# Fitting an antibody around a phenylalanine loop

A phenylalanine projects from a loop of rice acyl-CoA-binding domain-containing protein 2 (Oryza sativa subsp. japonica), surrounded by hydrophobic and positively charged neighbours. This patch is the target site, and the binder is an antibody Fv. Every structure and outcome here, however believable, is computed rather than measured.

Target sequence: MGLQEEFEEFAEKAKTLPDTISNEDKLLLYGLYKQATVGPVTTGRPGIFNLKDRYKWDAWKAVEGKSKEEAMADYITKVKQLLEEASASTS

Starting design: VH: EVQLVQSGAEVKKPGASVKVSCKASGYTFTDYDIHWVRQAPGQGLEWIGGIDIDLGLTIYRRKFQGRVTMTADTSTSTVYMELSSLRSEDTAVYYCARAGDTGFDYWGQGTLVTVSS VL: DVQVTQSPSSLSASVGDRVTITCRSSQSISDDRGTNYPSWYLHKPGKAPQLLIYETDKRASGVPDRFSGSGSGTDFTLTISSLQPEDFATYYCMQDDGNVLTFGQGTKVEIK

A model of the two together, with the target as the first chain:
């Protein structure tokens, strides 16, 4: 399976992650997803009026140095880790 | 319909703290930031700070840093603003306001906090 | 921090008058995002403030056509084309400079 196909597979699986994953991990997945699909951020940093948009932008900005392929690989790795952690904590 | 309903008026002595509540209804509470704005007698509007409910992140105007704390309780859809070490110049009407996509589109009715000896 | 100055601080007008209020920031605050563009609020004693204009020139829902906004750079204007009895209030502009939200000092519009 190629990197693109595996990325798309795990992007779909990420929808099954529980709402209890940390906000830090949610933002990391958001940033990696944007870097993988769009590339580096090109918009200006949002103001403080909408803090959620600002933190999403910061998460994307933080990974702008990664190639699309690196972002895909890191995204896949992080989703696998979170899925494993979610399975281990269900009783 | 969107509503923000604030707790009642408070009378405090200098050095005390006050905690004002803002209960939201009529929308998905975690979708919008809540900010606090005050108006002292004879003065204009002054922004205090804001909280993102979903991420639990805050930002405060520098003059209030260290004296203000904003928190949210998603189980009751309520935001709290606590202001400590009160002074007479903190006497004001305090408003909570929802940060819509474009501006502060909904406001609470205001809470008068009076600080007097 | 960006300073925001409104002019005039107060004015007296009659029903039907055209009213113009200006808002000047100490720095130009513009980007491709509307969040850094000024918004305008109406405030009456004993009532909560009310959003009138966002993103310089866009009317909020339910705001009458007589309210309009304009401007660019550091200079922005709120215009009330034909003042109505319910328009006697204090008006504020607000700007987001990326560090702080700043209201202008307000413009009180009173009955002549």
């Amino acid at each position: 399976m190629g990197l693109q196909e595996e990325f798309e597979e795990f992007a779909e699986k990420a929808k099954t992650l529980p709402d209890t994953i940390s906000n830090e991990d949610k933002l990391l997945l958001y940033g990696l997803y944007k870097q993988a699909t769009v590339g580096p951020v090109t918009t200006g940093r949002p103001g403080i009026f909408n803090l959620k948009d600002r933190y999403k932008w910061d998460a994307w900005k933080a990974v702008e140095g990664k190639s699309k392929e690196e972002a895909m690989a890191d995204y896949i790795t992080k989703v696998k880790q979170l899925l494993e952690e979610a399975s281990a904590s269900t009783s | 319909e969107v509503q923000l309903v604030q707790s009642g008026a408070e009378v405090k002595k200098p050095g005390a703290s006050v905690k004002v509540s803002c209960k939201a209804s009529g929308y998905t509470f975690t979708d919008y930031d809540i900010h606090w704005v005050r108006q002292a007698p004879g003065q204009g509007l002054e922004w205090i700070g804001g909280i993102d409910i979903d991420l639990g992140l805050t930002i405060y105007r520098r003059k209030f840093q260290g004296r203000v704390t904003m928190t949210a309780d998603t189980s009751t859809s309520t935001v709290y603003m606590e202001l400590s070490s009160l002074r007479s110049e903190d006497t004001a009407v305090y408003y909570c306001a929802r940060a819509g996509d474009t501006g502060f589109d909904y406001w609470g009715q205001g809470t008068l906090v009076t600080v007097s000896s | 921090d960006v300073q925001v100055t409104q002019s005039p601080s107060s004015l007296s007008a009659s029903v039907g008058d055209r009213v113009t209020i200006t808002c000047r920031s100490s720095q130009s605050i513009s980007d491709d995002r509307g969040t850094n563009y000024p918004s305008w609020y109406l405030h009456k004693p004993g009532k909560a403030p009310q959003l009138l204009i966002y993103e310089t020139d866009k009317r909020a829902s339910g705001v009458p056509d007589r309210f309009s906004g304009s401007g660019s750079g550091t200079d922005f204007t709120l215009t009330i084309s034909s003042l109505q009895p319910e328009d006697f209030a204090t008006y504020y502009c607000m700007q987001d400079d990326g560090n702080v939200l700043t209201f202008g000092q307000g413009t009180k519009v009173e009955i002549k």

Binder residues are marked HC (heavy chain) or LC (light chain) and numbered sequentially along each chain, not by an antibody scheme. Unmarked residues belong to the target.

At the start, the phenylalanine, Phe49, sits among HC His35, HC Ala99, HC Phe104, LC Met94 and LC Leu101. Ile48 and Leu51 add hydrophobic contacts nearby, and Lys52 meets the binder's CDR-H2 loop. Each round makes substitutions in the running best, initially the starting design.

## The Phe49 pocket and its rim

Round 1. What happens with tyrosine in place of HC Asp33, in CDR-H1, and glutamine in place of HC Asp52, in CDR-H2?

Prediction: The design scores far below the running best. HC Asp33 normally hydrogen-bonds to the Leu51 backbone, while HC Asp52 rests against Leu51 and Lys52. The variant cannot be placed reliably, so crowding and a lost hydrogen bond are only possible causes.

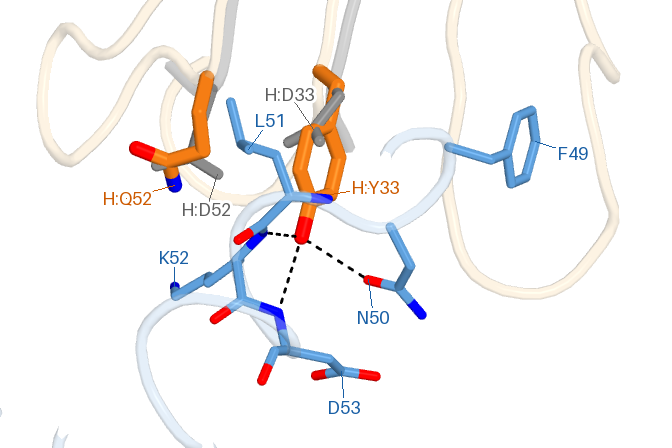
Tyrosine at HC 33 and glutamine at HC 52 near Leu51 and Lys52, with old side chains gray, new ones orange and target residues blue. Here and below, any dashes link polar atoms that lie close in one sampled model; the description keeps to bonds found in a majority of the models.

Round 2. What about glutamate in place of HC Leu55, serine in place of LC Asp57, glycine in place of LC Asp96 and alanine in place of LC Leu101?

Prediction: Predicted binding is essentially unchanged, and the starting design stays. In CDR-H2, the glutamate forms a salt bridge with Lys26. In CDR-L3, the glycine gives up hydrogen bonds to the Ile48 and Phe49 backbone, and the alanine no longer reaches Ile48. LC 57 has no lasting contact either way. Gains and losses may cancel.

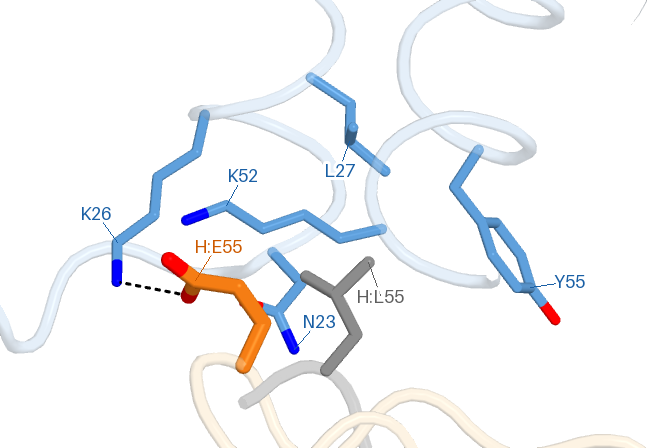
Glutamate in place of HC Leu55, with Asn23, Lys26 and Lys52.

Round 3. How does the design fare with tryptophan in place of HC His35, in CDR-H1, and histidine in place of LC Asp96?

Prediction: Predicted affinity falls. Both original residues hydrogen-bond to the target loop's backbone. Their replacements merely lean on the loop, tryptophan on Ile48 and histidine on Ile48 and Phe49, which suggests that larger rings fit this space less well.

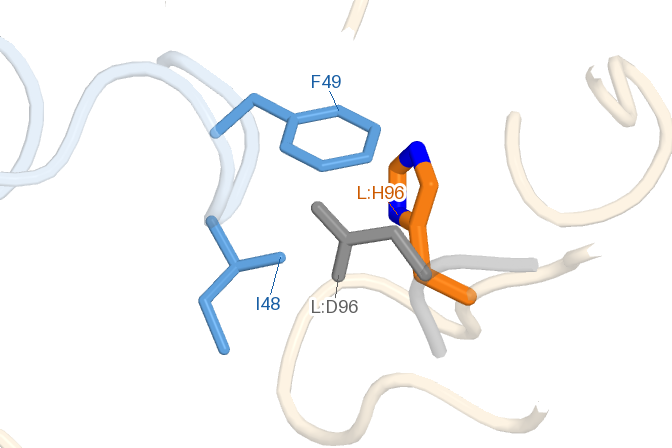
Histidine in place of LC Asp96 beside Ile48 and Phe49, with the old binder overlaid on the new pose.

Round 4. What follows from methionine in place of HC His35 and phenylalanine in place of LC Leu101?

Prediction: Predicted binding is sharply reduced. Both original residues line the Phe49 pocket, and no dependable arrangement emerges for the variant. Methionine cannot reproduce histidine's hydrogen bond, and phenylalanine may take up room that the target needs.

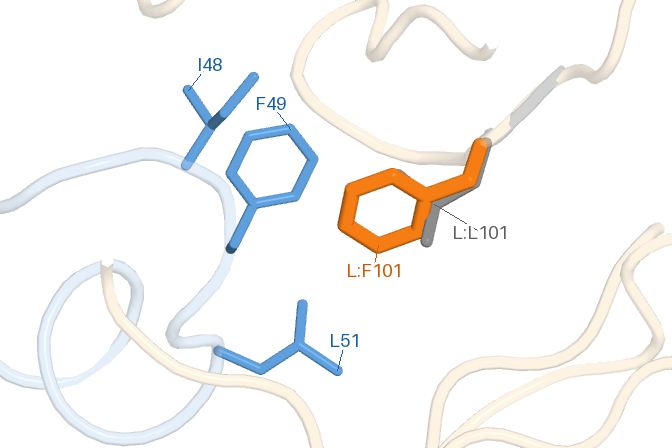
Phenylalanine in place of LC Leu101 near Ile48, Phe49 and Leu51, with the old binder overlaid.

Round 5. And tyrosine in place of HC His35, with isoleucine in place of HC Phe104 in CDR-H3?

Prediction: This pair scores far below the running best. Again both positions originally touch Phe49, and the new complex is uncertain. The longer tyrosine or the branched isoleucine may distort the pocket, but their effects cannot be separated.

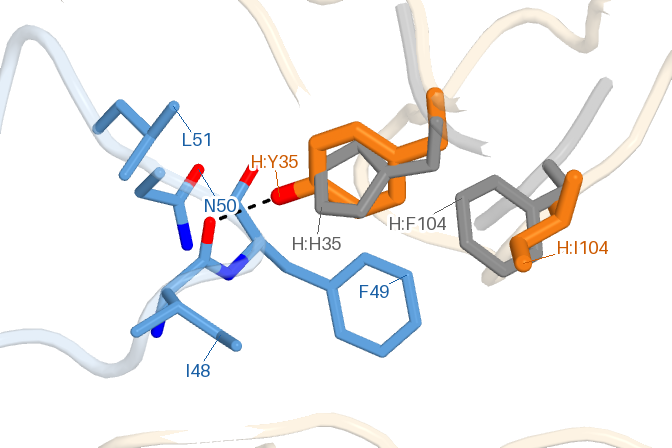
Tyrosine at HC 35 and isoleucine at HC 104, with Ile48 and Phe49.

## The lysine and arginine flanks

Round 6. What is the effect of glutamate in place of HC Asp54, in CDR-H2, and histidine in place of LC Asn99, in CDR-L3?

Prediction: Predicted affinity holds about level, so neither is kept. Glutamate preserves the salt bridge with Lys52, and histidine only grazes Ile48, as asparagine does. LC Arg33 picks up hydrogen bonds to Thr43 and Gly44 without evident benefit.

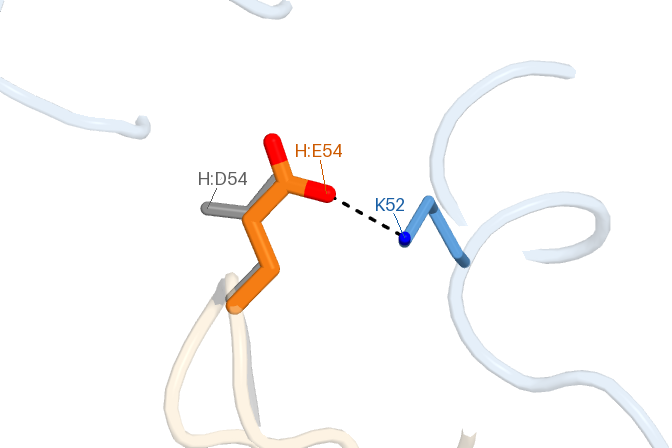
Glutamate in place of HC Asp54, with Lys52.

Round 7. What if glutamate in place of HC Asp54 comes with tyrosine in place of HC Leu55, aspartate in place of LC Arg33 and serine in place of LC Asn36?

Prediction: The result roughly ties with the running best, which stays. The Lys52 salt bridge survives, so either acid seems to serve. Tyrosine covers leucine's partners Asn23, Leu27 and Lys52, and adds Lys26. In CDR-L1, LC 33 trades Pro46 and a salt bridge with Asp53 for contact with Gly44, while LC 36 remains unengaged.

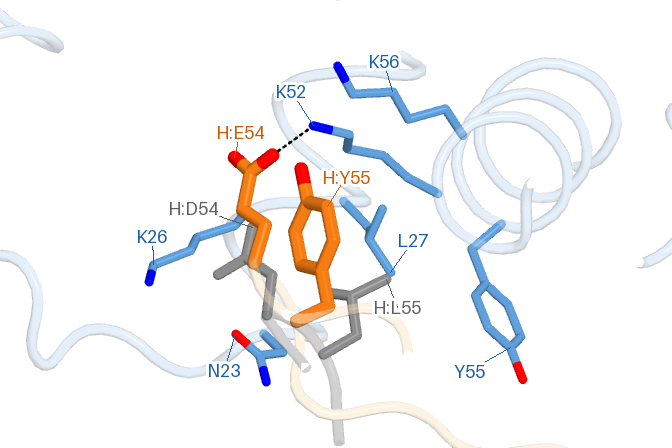
Tyrosine at HC 55 and glutamate at HC 54, with Asn23, Lys26, Leu27 and Lys52.

Round 8. How does CDR-L3 take leucine in place of LC Asp96, phenylalanine in place of LC Asp97, aspartate in place of LC Asn99 and serine in place of LC Val100?

Prediction: Predicted affinity rises, and all four enter the running best. LC 99, which previously just brushes Ile48, now forms salt bridges with Arg45 and Arg54. Leucine exchanges hydrogen bonds to the backbone for hydrophobic contact with Ile48 and Phe49, while the other two positions hardly engage the target. Elsewhere, the HC Thr58 backbone gains a hydrogen bond to Tyr55, and HC His35 loses its bond to Phe49. Charge pairing is a plausible cause, though no substitution is tested alone.

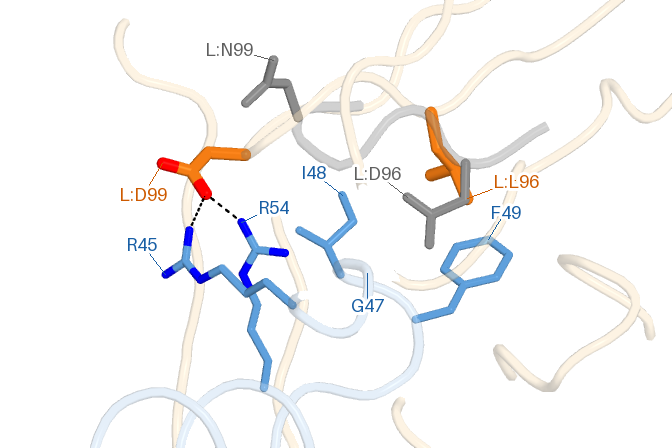
Leucine at LC 96 and aspartate at LC 99, with Arg45, Ile48, Phe49 and Arg54.

## Around Leu51 and across to CDR-L1

Round 9. What comes of tyrosine in place of HC Leu55, leucine in place of HC Thr58, serine in place of LC Asp32 and valine in place of LC Pro38?

Prediction: Predicted affinity falls steeply. Both CDR-H2 positions keep their backbone hydrogen bonds, to Asn23 and Tyr55, and LC 32 sheds only faint contacts. However, LC Met94 comes away from Phe49, and HC Asp52 from Lys52. The proline does not engage the target, but replacing it might alter the structure that supports the pocket.

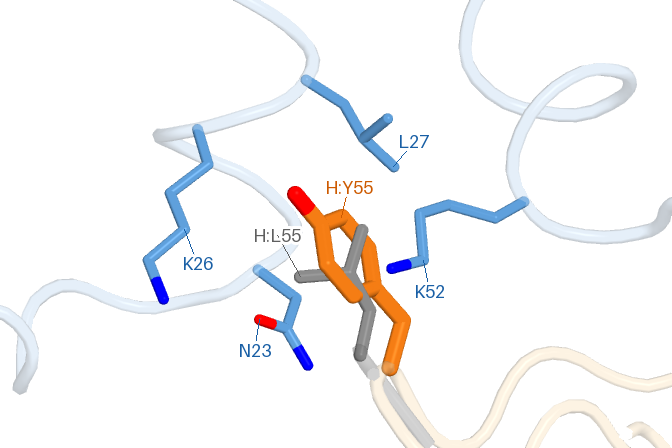
Tyrosine in place of HC Leu55, with Asn23, Leu27 and Lys52.

Round 10. What happens with methionine in place of HC Asp33 and lysine in place of LC Asp32?

Prediction: Predicted binding is greatly reduced, and the variant has no trustworthy placement. HC Asp33 holds the Leu51 backbone, whereas LC Asp32 only skims Gly44 and Arg45. The heavy-chain change seems the likelier cause, although lysine near Arg45 could add repulsion.

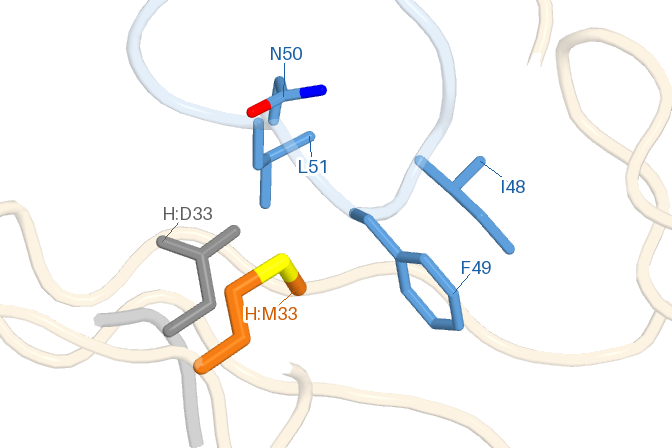
Methionine in place of HC Asp33, with Phe49, Asn50 and Leu51.

Round 11. What about tyrosine in place of HC Asp33, now with glutamine in place of HC Leu55?

Prediction: It scores far below the running best. The original residues touch Leu51 and Lys52 respectively, but the new model is too uncertain to read. The tyrosine is shared with round 1, suggesting that a bulky ring cannot stand in for this short hydrogen-bond acceptor.

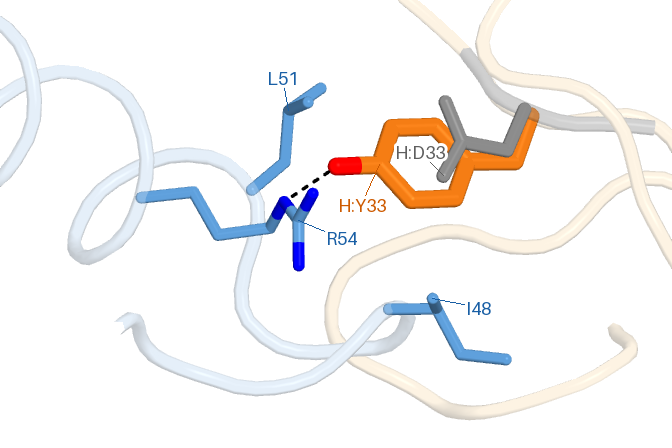
Tyrosine in place of HC Asp33 with Ile48, Leu51 and Arg54, the old binder overlaid.

Round 12. How do leucine in place of HC Thr58, serine in place of LC Asp32, and aspartate in place of both LC Arg33 and LC Leu96 fare?

Prediction: Predicted binding is about unchanged, and none is carried forward. LC 96 recovers its hydrogen bonds to the Ile48 and Phe49 backbone, and LC 33 reaches Thr43 and Gly44. HC 58 loses its bond to Tyr55, and LC 32 its faint contacts. LC 96 apparently accepts either leucine or aspartate. The valine is now the only round 9 substitution not tolerated in another combination, which adds to the suspicion against it.

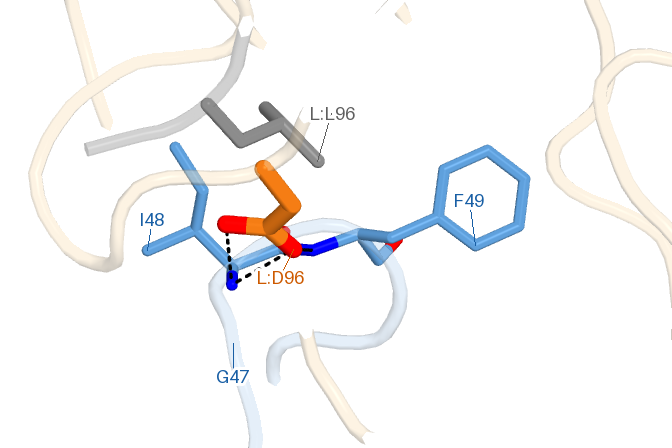
Aspartate in place of LC Leu96, with Gly47, Ile48 and Phe49.

Round 13. What follows from serine in place of HC Asp33 and lysine in place of HC Asp52?

Prediction: Predicted affinity falls a long way, and no reliable complex appears. Serine may be too short to reach the Leu51 backbone as aspartate does, and lysine puts a positive charge at a position that faces the target's Lys52.

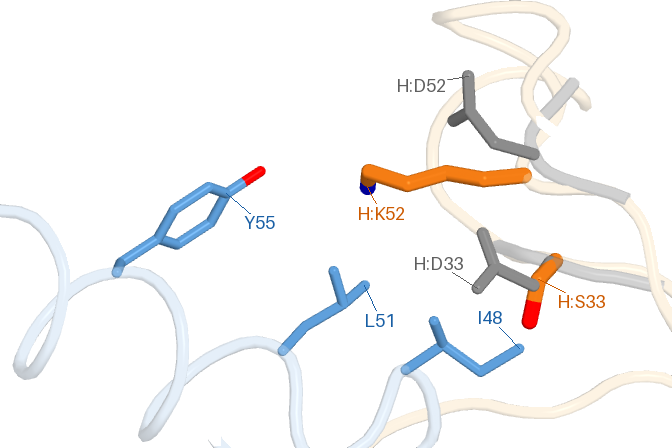
Serine at HC 33 and lysine at HC 52 with Ile48, Leu51 and Tyr55, the old binder overlaid.

Round 14. How does CDR-L1 respond to alanine in place of LC Asp31 and tryptophan in place of LC Arg33?

Prediction: Predicted affinity scarcely moves, so the running best stands. The arginine has no lasting partner in that design, whereas tryptophan lies against Arg45 and Trp57 and bonds backbone to backbone with Arg45. Alanine drops only glancing contacts with Arg45 and Gly47. The contacts do not explain the lack of benefit.

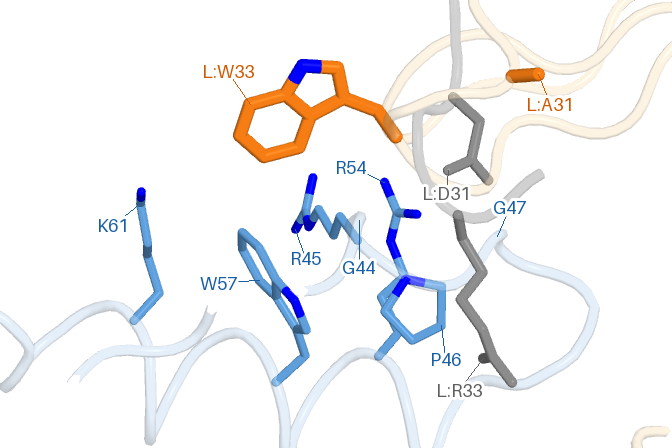
Tryptophan at LC 33 and alanine at LC 31, with Arg45, Gly47 and Trp57.

## CDR-H3 and the pocket's neighbours

Round 15. What is the effect of tyrosine in place of HC His35 and serine in place of HC Phe104?

Prediction: The variant scores far below the running best and cannot be positioned with confidence. Both original rings touch Phe49. Serine probably leaves a polar gap in the pocket, while tyrosine may crowd it, as suspected in round 5.

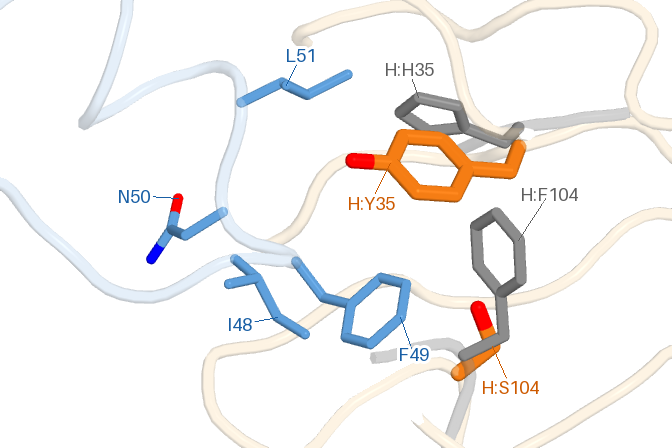
Tyrosine at HC 35 and serine at HC 104 with Ile48 and Phe49, the old binder overlaid.

Round 16. What about tryptophan in place of HC Leu57, leucine in place of HC Phe104, phenylalanine in place of LC Arg33 and tyrosine in place of LC Met94?

Prediction: Predicted binding is strongly reduced. Yet the tryptophan in CDR-H2 keeps Asn23 and Tyr55 and adds Leu27, HC 104 and LC 94 still meet Phe49, and LC 33 brushes Gly44. These contacts offer no clear explanation, though the larger side chains at HC 57 or LC 94 might strain the fit.

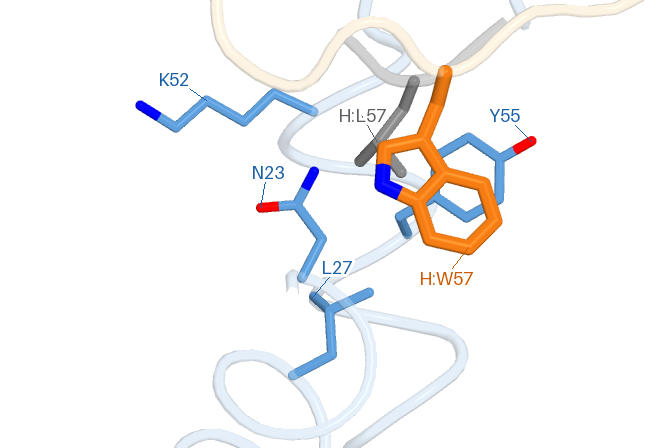
Tryptophan in place of HC Leu57, with Asn23, Leu27 and Tyr55.

Round 17. What happens with leucine in place of HC Phe104 and serine in place of LC Asp32?

Prediction: Predicted binding is improved, and this becomes the running best. Leucine touches Phe49 just as phenylalanine does, and serine lets go of marginal contacts with Gly44 and Arg45. A smaller hydrophobic side chain may seat the target's ring more comfortably, although the two substitutions share the credit. The loss in round 16 thus probably involves its other substitutions.

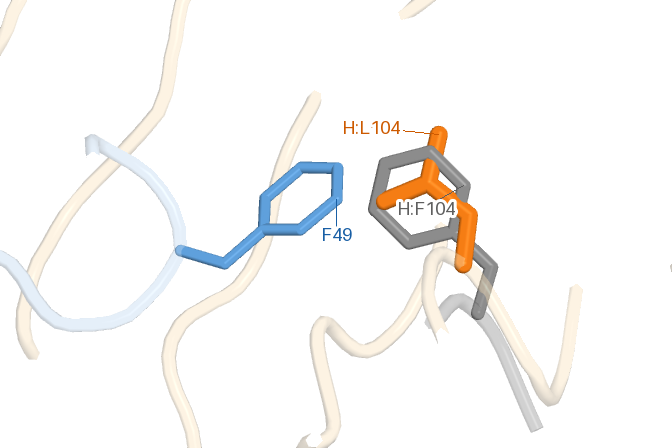
Leucine in place of HC Phe104, with Phe49.

Round 18. What comes of valine in place of HC Asp33 and methionine in place of HC Gly50, in CDR-H2?

Prediction: Predicted affinity falls sharply, and the binder sits differently on the target. In the running best, HC Asp33 hydrogen-bonds to the backbone of Asn50 and Leu51, and HC Gly50 lightly touches Leu51. Valine instead meets Lys52, and methionine meets Tyr55. Losing the polar anchor while filling the space beside Leu51 may displace the loop.

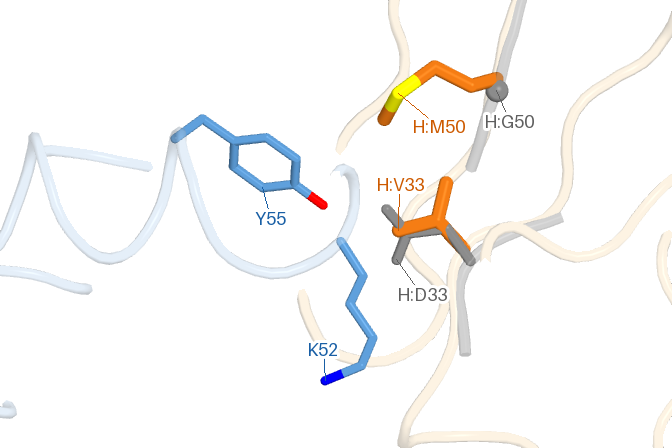
Valine at HC 33 and methionine at HC 50 with Lys52 and Tyr55, the old binder overlaid.

Round 19. How does CDR-H3 take glutamate in place of HC Asp101 and arginine in place of HC Gly103?

Prediction: The design scores slightly above the running best, and both are kept. Glutamate just reaches Phe49, where aspartate has no regular contact, and arginine grazes that residue as glycine does. Neither forms a salt bridge with the target, so the small gain is largely unexplained.

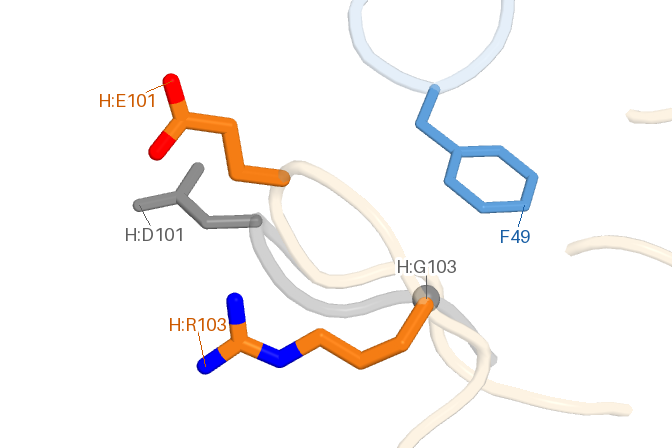
Arginine at HC 103 and glutamate at HC 101, with Phe49.

## The whole interface

The best design overall combines the substitutions of rounds 8, 17 and 19. It scores far above the starting design, and its interface is predicted with confidence.

Final design: VH: EVQLVQSGAEVKKPGASVKVSCKASGYTFTDYDIHWVRQAPGQGLEWIGGIDIDLGLTIYRRKFQGRVTMTADTSTSTVYMELSSLRSEDTAVYYCARAGETRLDYWGQGTLVTVSS VL: DVQVTQSPSSLSASVGDRVTITCRSSQSISDSRGTNYPSWYLHKPGKAPQLLIYETDKRASGVPDRFSGSGSGTDFTLTISSLQPEDFATYYCMQLFGDSLTFGQGTKVEIK

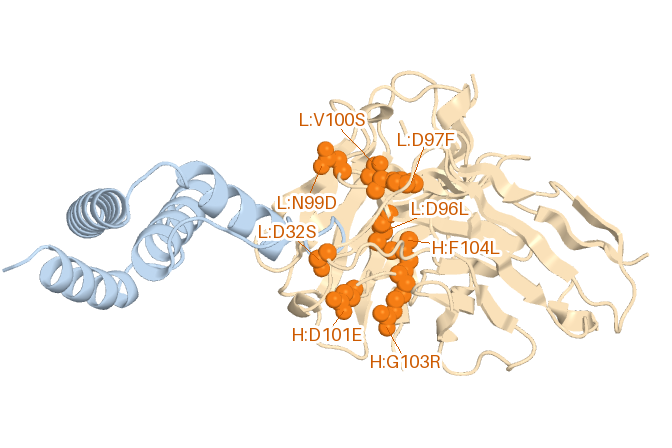
The final complex, with the target pale blue, the binder pale orange and side chains that differ from the start as orange spheres.

The predictions favor a snug, mostly hydrophobic pocket for Ile48 and Phe49. Leucines at HC 104, LC 96 and LC 101 line it, together with HC His35, HC Ala99 and LC Met94, while HC Trp47 and HC Ile59 cover Ile48. Aspartate appears to be a workable alternative at LC 96.

Around that pocket, they favor acidic side chains with definite partners: HC Asp33 for the Asn50 and Leu51 backbone, HC Asp52 and either acid at HC 54 for Lys52, and LC Asp99 for Arg45 and Arg54. HC 55 and LC 33 tolerate more variety, but extra contacts there bring no clear predicted gain.

Every design that replaces HC Asp33 or HC His35 scores lower, though always with other substitutions present. The predictions therefore favor keeping both and, more tentatively, avoiding larger rings in the pocket, a small polar residue at HC 104, bulk at HC 50, a positive charge facing Lys52 and the loss of LC Pro38.